The binder covers a patch of a bacterial DUF1810 domain-containing protein where helices and loops meet. This surface mixes aromatic rings, a leucine and a methionine with small polar side chains and a few charges.

Target sequence: MTDPYNLHRFVEAQDAGDTYATALEELRAGRKRSHWMWFVFPQIAGLGSSLMARTYAISSAAEADAYLRHPVLGPRLLEAAAAVAVLPAPSAADVLGAVDAVKLRSSMTLFARAAPHQPVFQRVLDRFYDGVPDEETDRRL

Starting minibinder, 63 residues: MSPEERKRAANFIRPIILALKIQGLLGPNSPGAIKEEQALEALDDGPPEEVDKLIAEIYKEYQ

Modelled complex:
Amino acid sequence: MTDPYNLHRFVEAQDAGDTYATALEELRAGRKRSHWMWFVFPQIAGLGSSLMARTYAISSAAEADAYLRHPVLGPRLLEAAAAVAVLPAPSAADVLGAVDAVKLRSSMTLFARAAPHQPVFQRVLDRFYDGVPDEETDRRL
Amino acid sequence: MSPEERKRAANFIRPIILALKIQGLLGPNSPGAIKEEQALEALDDGPPEEVDKLIAEIYKEYQ
Repeated sequence: MTDPYNLHRFVEAQDAGDTYATALEELRAGRKRSHWMWFVFPQIAGLGSSLMARTYAISSAAEADAYLRHPVLGPRLLEAAAAVAVLPAPSAADVLGAVDAVKLRSSMTLFARAAPHQPVFQRVLDRFYDGVPDEETDRRL
Repeated sequence: MSPEERKRAANFIRPIILALKIQGLLGPNSPGAIKEEQALEALDDGPPEEVDKLIAEIYKEYQ
């Protein structure tokens, strides 16, 4: 099996210690309590310079498309985005904190562009960001 | 450290170790990777005060 983008890095990070299941539970409870943002809601490369930001950055629209087609990662991202879209919280920052709310907007912008036929990503942007995408993400695509 | 806190710490540390491996920074002379590996091992059987100190250092470094 060929993995030219090393998407396996996301599977490994999400599976370790049942981290994806924990992330989904925290999202559905409306309060992020542990660290999973970089690899559950990945964003386009160039927005951050840390080890974690660089390692789990999506390099291109082609990688984002491959991510969504991945039999584990695609369904997980759709599920996590759907969970966020229906939260009753007054802001993404109430759920995630201010820094991670910025990352969520960047991630949803990336995947809305990569898969315009999947409405859930735009639905998150509409719900929490007045439908306004992340301009910095758009510049890098 | 409670079992829940241990799980959170381990889940914080493992992706850091993976990122270091992916970036080619994991090796005998990579202090970050050595420290993170020692912390993960210590969560199982280390003295509580020393474990707490090491975990706090890693949280501070990686936020």

At the outset, the binder meets the target through its first helix, running from R8 against target S34 to Q23 against target L51 and T55. All structures and outcomes here are computed predictions, plausible but untested by experiment. Each variant is built from, and compared with, the best design so far, called the reference.

## Variant 1: R8Y and N11H

For R8Y with N11H, the model expects binding to fall sharply. In the reference, binder R8 rests on target S34, near the like charge of R33, while binder N11 hydrogen-bonds to target T19 and the G17 backbone. The variant cannot be placed reliably, so disruption of those bonds is only a possible cause. Neither swap is kept.

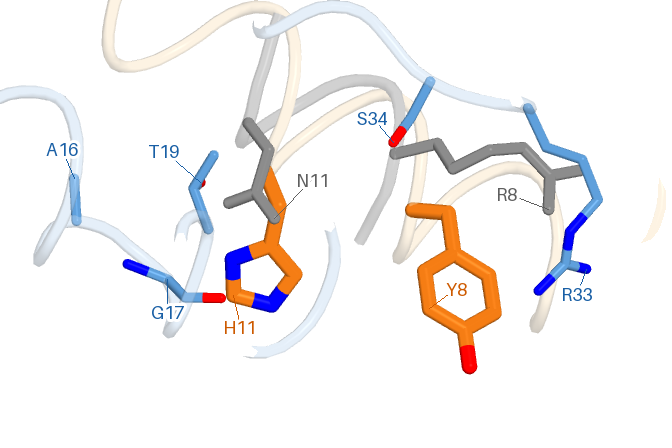
R8Y and N11H are laid onto the reference pose near target G17, T19, R33 and S34, with old side chains gray, new ones orange and target residues blue. The close-ups each come from a single predicted structure, whose polar contacts are dashed; a bond that most other predictions lack is treated as absent in the text.

## Variant 2: R8Y and F12Y

By the model's reckoning, the variant with R8Y and F12Y is a weaker binder than the reference. Y8 lies against target S34 and H35 and hydrogen-bonds to the latter, while Y12 touches H35 as F12 does. Binder I16, however, loses target M52. The new polar bond may not repay that lost hydrophobic contact, and the starting design remains the reference.

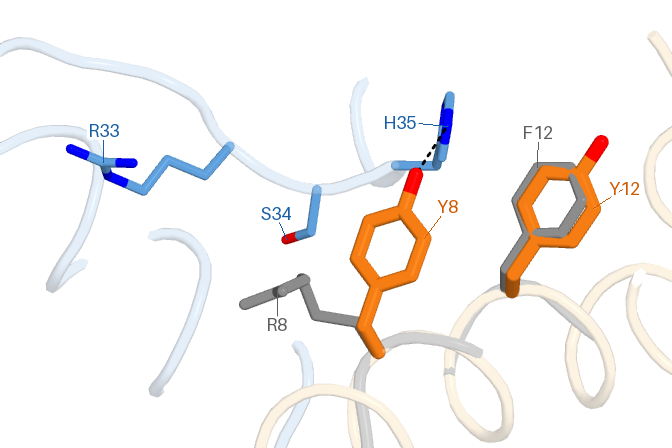
R8Y and F12Y are shown with target R33, S34 and H35.

## Variant 3: Q23E and L43D

Introduced into the binder, Q23E and L43D give a predicted affinity that is improved. E23 keeps the hydrogen bond to target T55 but leaves L51, and loop position 43 has no lasting target contact before or after. Although binder L18 loses target A13, E37 in the second helix now meets target L51 and M52 and bonds to the M52 backbone. Recruiting this helix may explain the gain, but neither swap can be credited alone. Both carry forward.

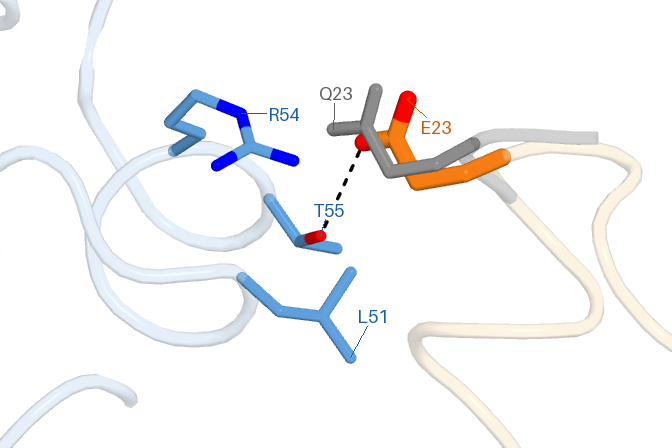
Q23E is shown with target L51, R54 and T55.

## Variant 4: R8A and A42F

Once R8A and A42F are made, the modelled interaction is severely undermined. The short A8 gives up target S34, and F42, in a binder loop, loses the contact that alanine makes with target H35. Binder E37 also lets go of target M52. A larger side chain evidently does not guarantee more contact, and both swaps are dropped.

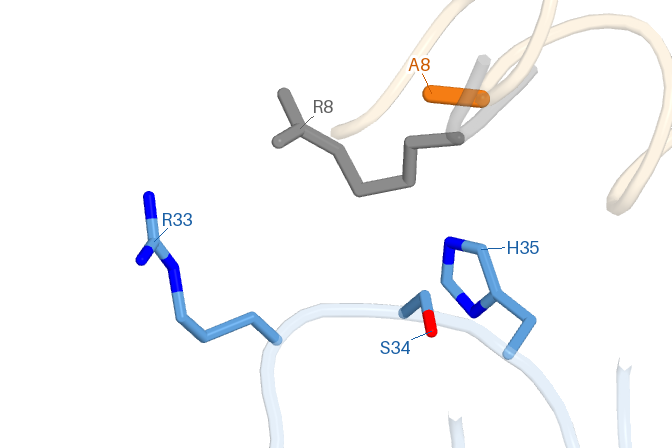
R8A is shown with target R33, S34 and H35.

## Variant 5: N11A and E37F

In the presence of N11A and E37F, predicted binding appears greatly diminished. Where N11 sits against target G17, A11 only grazes T19. F37 still touches target M52, but loses L51 and cannot make glutamate's bond to the backbone. Either loss could matter, and the reference stands.

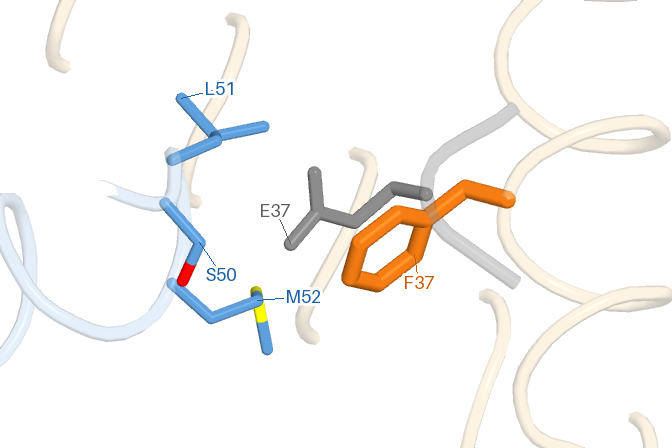
E37F is shown with target S50, L51 and M52.

## Variant 6: F12Y and P15Q

For F12Y with P15Q, the model expects binding to rise sharply. Y12 has the same target partners as F12, H35 and W38. Q15, in the middle of the first helix, keeps proline's contact with target F39 and trades a backbone bond to Y56 for hydrogen bonds to T19 and the A13 backbone. Elsewhere, binder E37 gains a bond to the target L51 backbone and binder D45 reaches target H35, while binder R14 and I16 lose contacts.

Glutamine's amide can both donate and accept hydrogen bonds, and removing proline may relax the helix. That makes P15Q the likelier contributor, though it is not tested alone. Both swaps enter the reference.

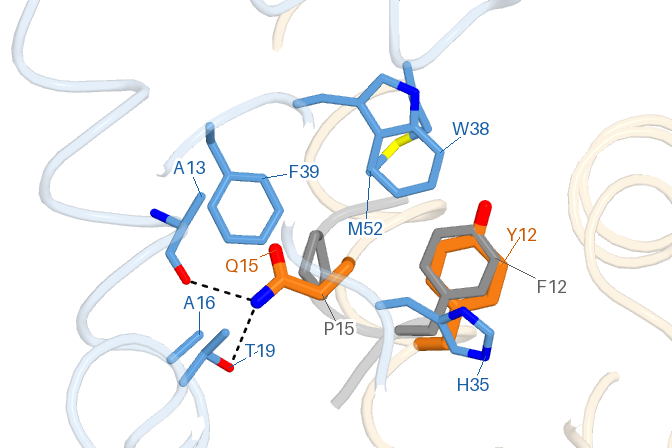
P15Q and F12Y are shown with target A13, T19, H35, W38 and F39.

## Variant 7: N11P and E37K

By the model's reckoning, N11P with E37K makes a far weaker binder than the reference. No trustworthy pose emerges, so the reasons are inferred. Proline would remove the bond from N11 to target T19 and could distort the helix, while lysine cannot accept hydrogen bonds from the target backbone at L51 and M52 as E37 does. Both are discarded.

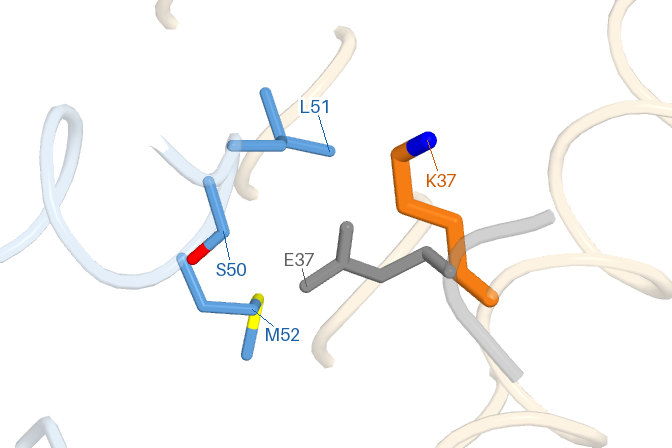
E37K is shown with target S50, L51 and M52.

## Variant 8: G46E and V51I

Introduced together, G46E and V51I give a computed affinity that is roughly conserved. Neither binder position, one in a loop and one in the third helix, steadily touches the target in either form. Binder D45 loses its hydrogen bond and packing with target H35, which suggests that this contact is dispensable. The reference is unchanged.

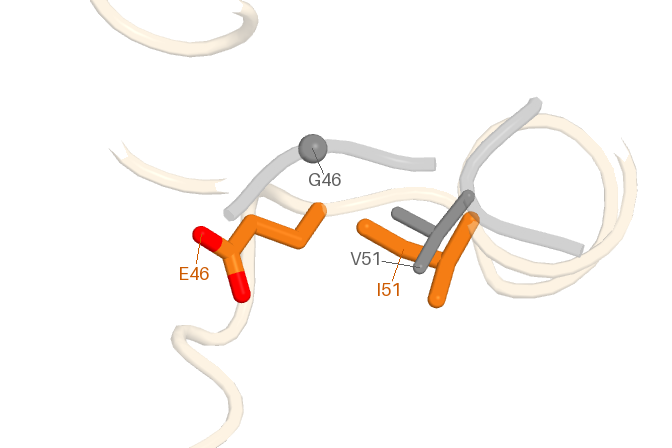
G46E and V51I are shown with no target residue close enough to draw.

## Variant 9: L18R and L26F

Once L18R and L26F are made, the predicted interaction is badly weakened. In the reference, L18 lies against target E12 and A13, while loop residue L26 has no regular target partner. Arginine might seem a good match for the acidic E12, but the model finds no dependable placement, leaving no new contacts to explain the result. Neither swap is retained.

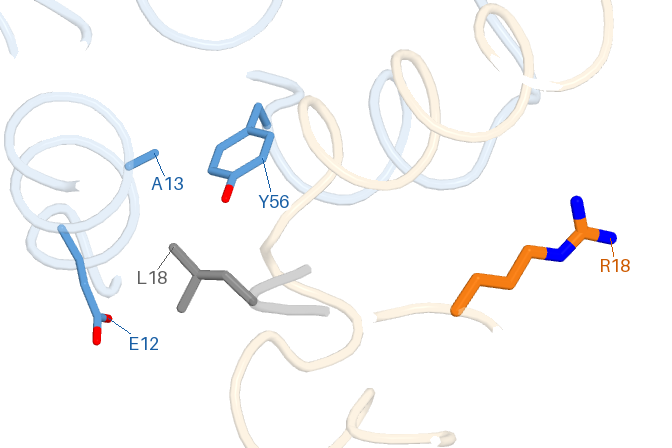
L18R is laid onto the reference pose near target E12, A13 and Y56.

## Variant 10: Y12F and E23M

With Y12F and E23M present, modelled binding appears enhanced. The restored F12 keeps target H35 and W38 and adds M52. M23 gives up the hydrogen bond to target T55 but still leans on that residue. Both swaps reduce polarity, which plausibly suits a methionine and the methyl group of a threonine, though their shares cannot be separated. This variant becomes the reference.

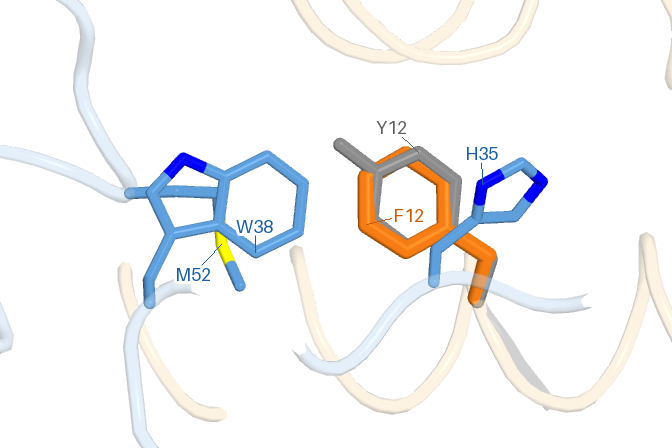
Y12F is shown with target H35, W38 and M52.

## Variant 11: M23D and E37F

For M23D with E37F, binding is expected to fall steeply. D23 replaces packing against target T55 with a hydrogen bond. F37 spreads across target W38, S50, L51 and M52, but forfeits the bonds to the backbone. As in variant 5, the ring may leave backbone amides without a partner, a cost that wider packing need not offset. The pair is set aside.

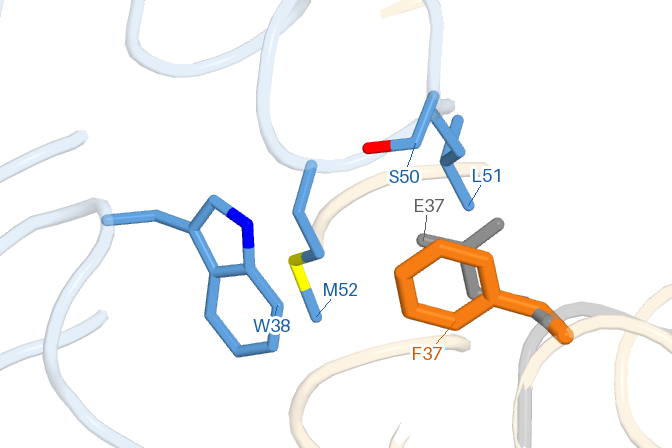
E37F is shown with target W38, S50, L51 and M52.

## Variant 12: L18I and E37K

In the model's estimate, the variant with L18I and E37K binds much more weakly than the reference. I18 keeps target E12 but loses A13, and K37 retains only packing against target L51. Binder E41 loses target W38, and binder D45 its bond to target H35. A new salt bridge from binder K21 to target E12 apparently cannot compensate, and neither swap is kept.

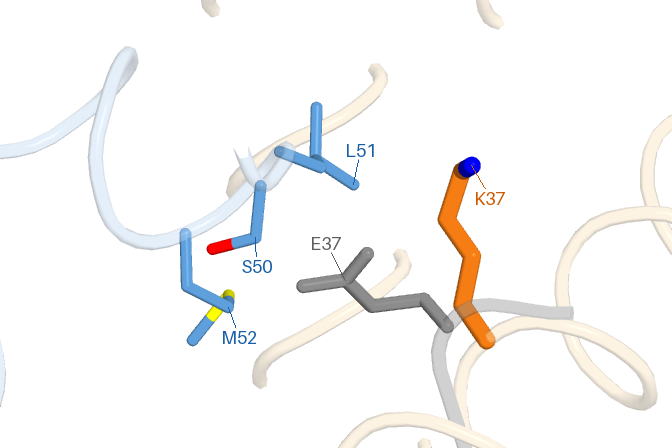
E37K is shown with target S50, L51 and M52.

## Variant 13: Q15L and M23Q

Placed in the binder, Q15L and M23Q give a predicted affinity that is heavily compromised. The variant's pose is uncertain, but leucine cannot reproduce the side-chain bonds from Q15 to target A13 and T19. Since Q23 sits against target T55 in the starting design, suspicion falls more on position 15, without proof. The reference holds.

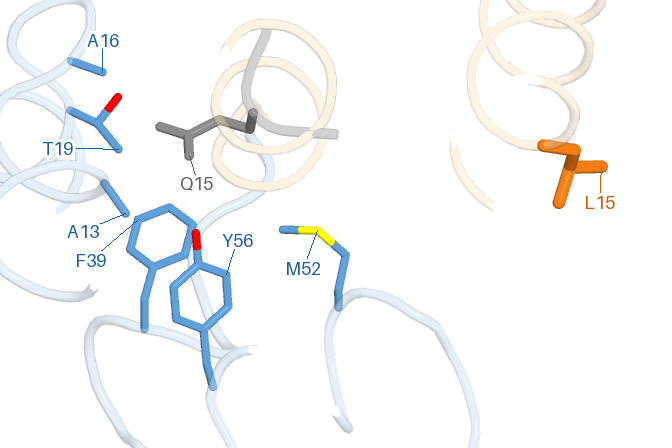
Q15L is laid onto the reference pose near target A13, T19 and F39.

## Variant 14: L25A and A42G

Once L25A and A42G are made, the computed interaction is undermined. Both trim binder loop residues: A25 loses a faint contact with target L51, and G42 merely brushes target H35, where alanine rests its methyl group. Lost packing and a looser loop are reasonable explanations. Both swaps are left behind.

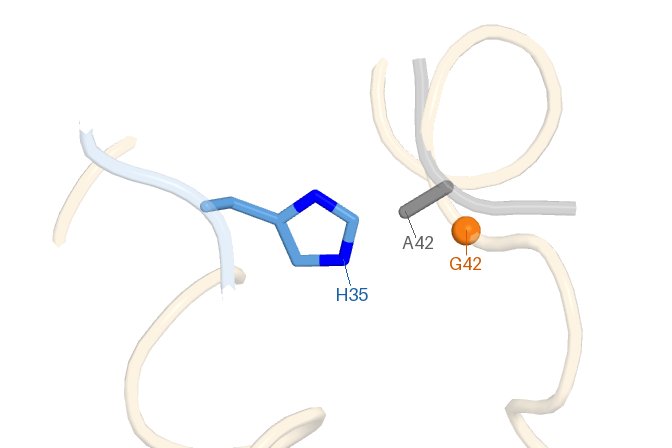
A42G is shown with target H35.

## Variant 15: Q15V and L25Q

In the presence of Q15V and L25Q, predicted binding appears sharply reduced. The model cannot settle on a pose. In the reference, L25 only skims target L51, whereas Q15 bonds to target A13 and T19. Valine lacks the amide and is less suited to a helix, so it is the more probable cause. Neither swap carries forward.

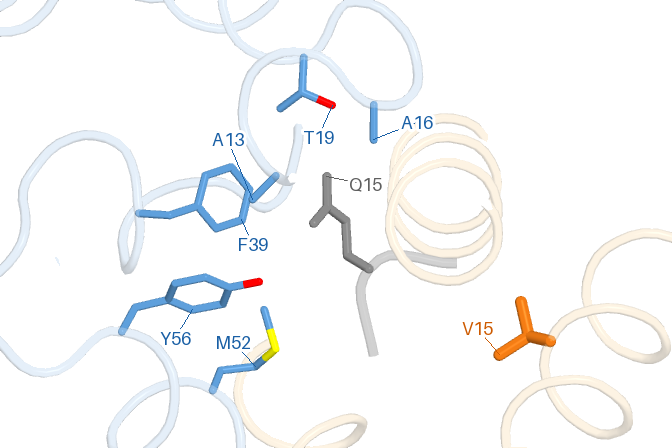
Q15V is laid onto the reference pose near target A13, T19 and F39.

## Variant 16: I16K and L40F

For I16K with L40F, the model expects a large drop in binding. K16, like isoleucine, only grazes target L51 and M52, while F40 in the second helix presses more firmly on target S50. Binder Q15, however, exchanges its bonds to target A13 and T19 for one to the H35 backbone, and binder E37 loses packing against target M52. The damage may therefore be indirect, and the reference stays.

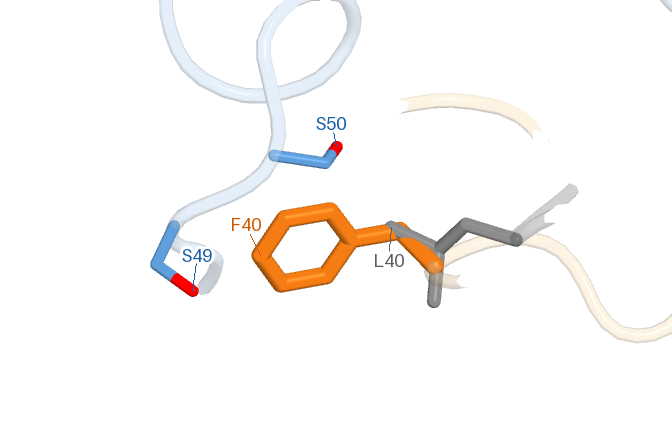
L40F is shown with target S49 and S50.

## Variant 17: L40Y and E41H

By the model's reckoning, L40Y with E41H yields a far weaker binder. Y40 settles against target S50, and H41 stays on target W38 but lacks glutamate's hydrogen bond to S50. Binder D45 also loses its bond to target H35. The missing S50 bond may matter, as may an aromatic ring at position 40, a feature shared with variant 16. Neither swap is adopted.

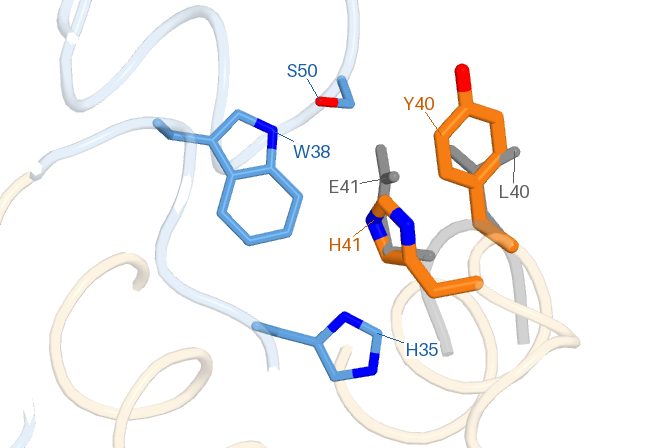
E41H and L40Y are shown with target H35, W38 and S50.

## The final design

The best design overall is variant 10, predicted to bind far better than the start. It carries P15Q, Q23M and L43D, with position 12 back at phenylalanine.

Final sequence: MSPEERKRAANFIRQIILALKIMGLLGPNSPGAIKEEQALEADDDGPPEEVDKLIAEIYKEYQ

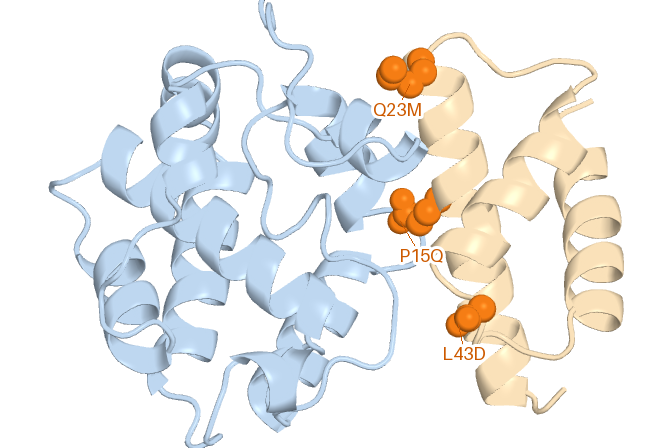
The final complex shows the target in pale blue, the binder in pale orange and the side chains that differ from the start as orange spheres.

## What this target wants

The predictions favor a largely hydrophobic face on the binder's first helix. F12 meets target H35, W38 and M52, and L18 meets target E12 and A13, while binder A19, L20, I22 and M23 cover the area around target L51 and T55. Within that face they favor glutamine at 15, bonding to target T19 and the A13 backbone. R8 adds a contact with target S34.

On the second helix, they favor hydrogen-bond acceptors: E37 for the target backbone at L51 and M52, and E41 for target S50. In the following loop, alanine at 42 seems the right size for target H35.

Because the swaps come in pairs, warnings about single positions are inferences. The predictions argue against replacing binder R8, N11 or L18, and against leucine or valine at 15, phenylalanine or lysine at 37, aromatic rings at 40, and glycine or phenylalanine at 42. Above all, they disfavor giving up the hydrogen bonds of Q15 and E37 for more hydrophobic surface.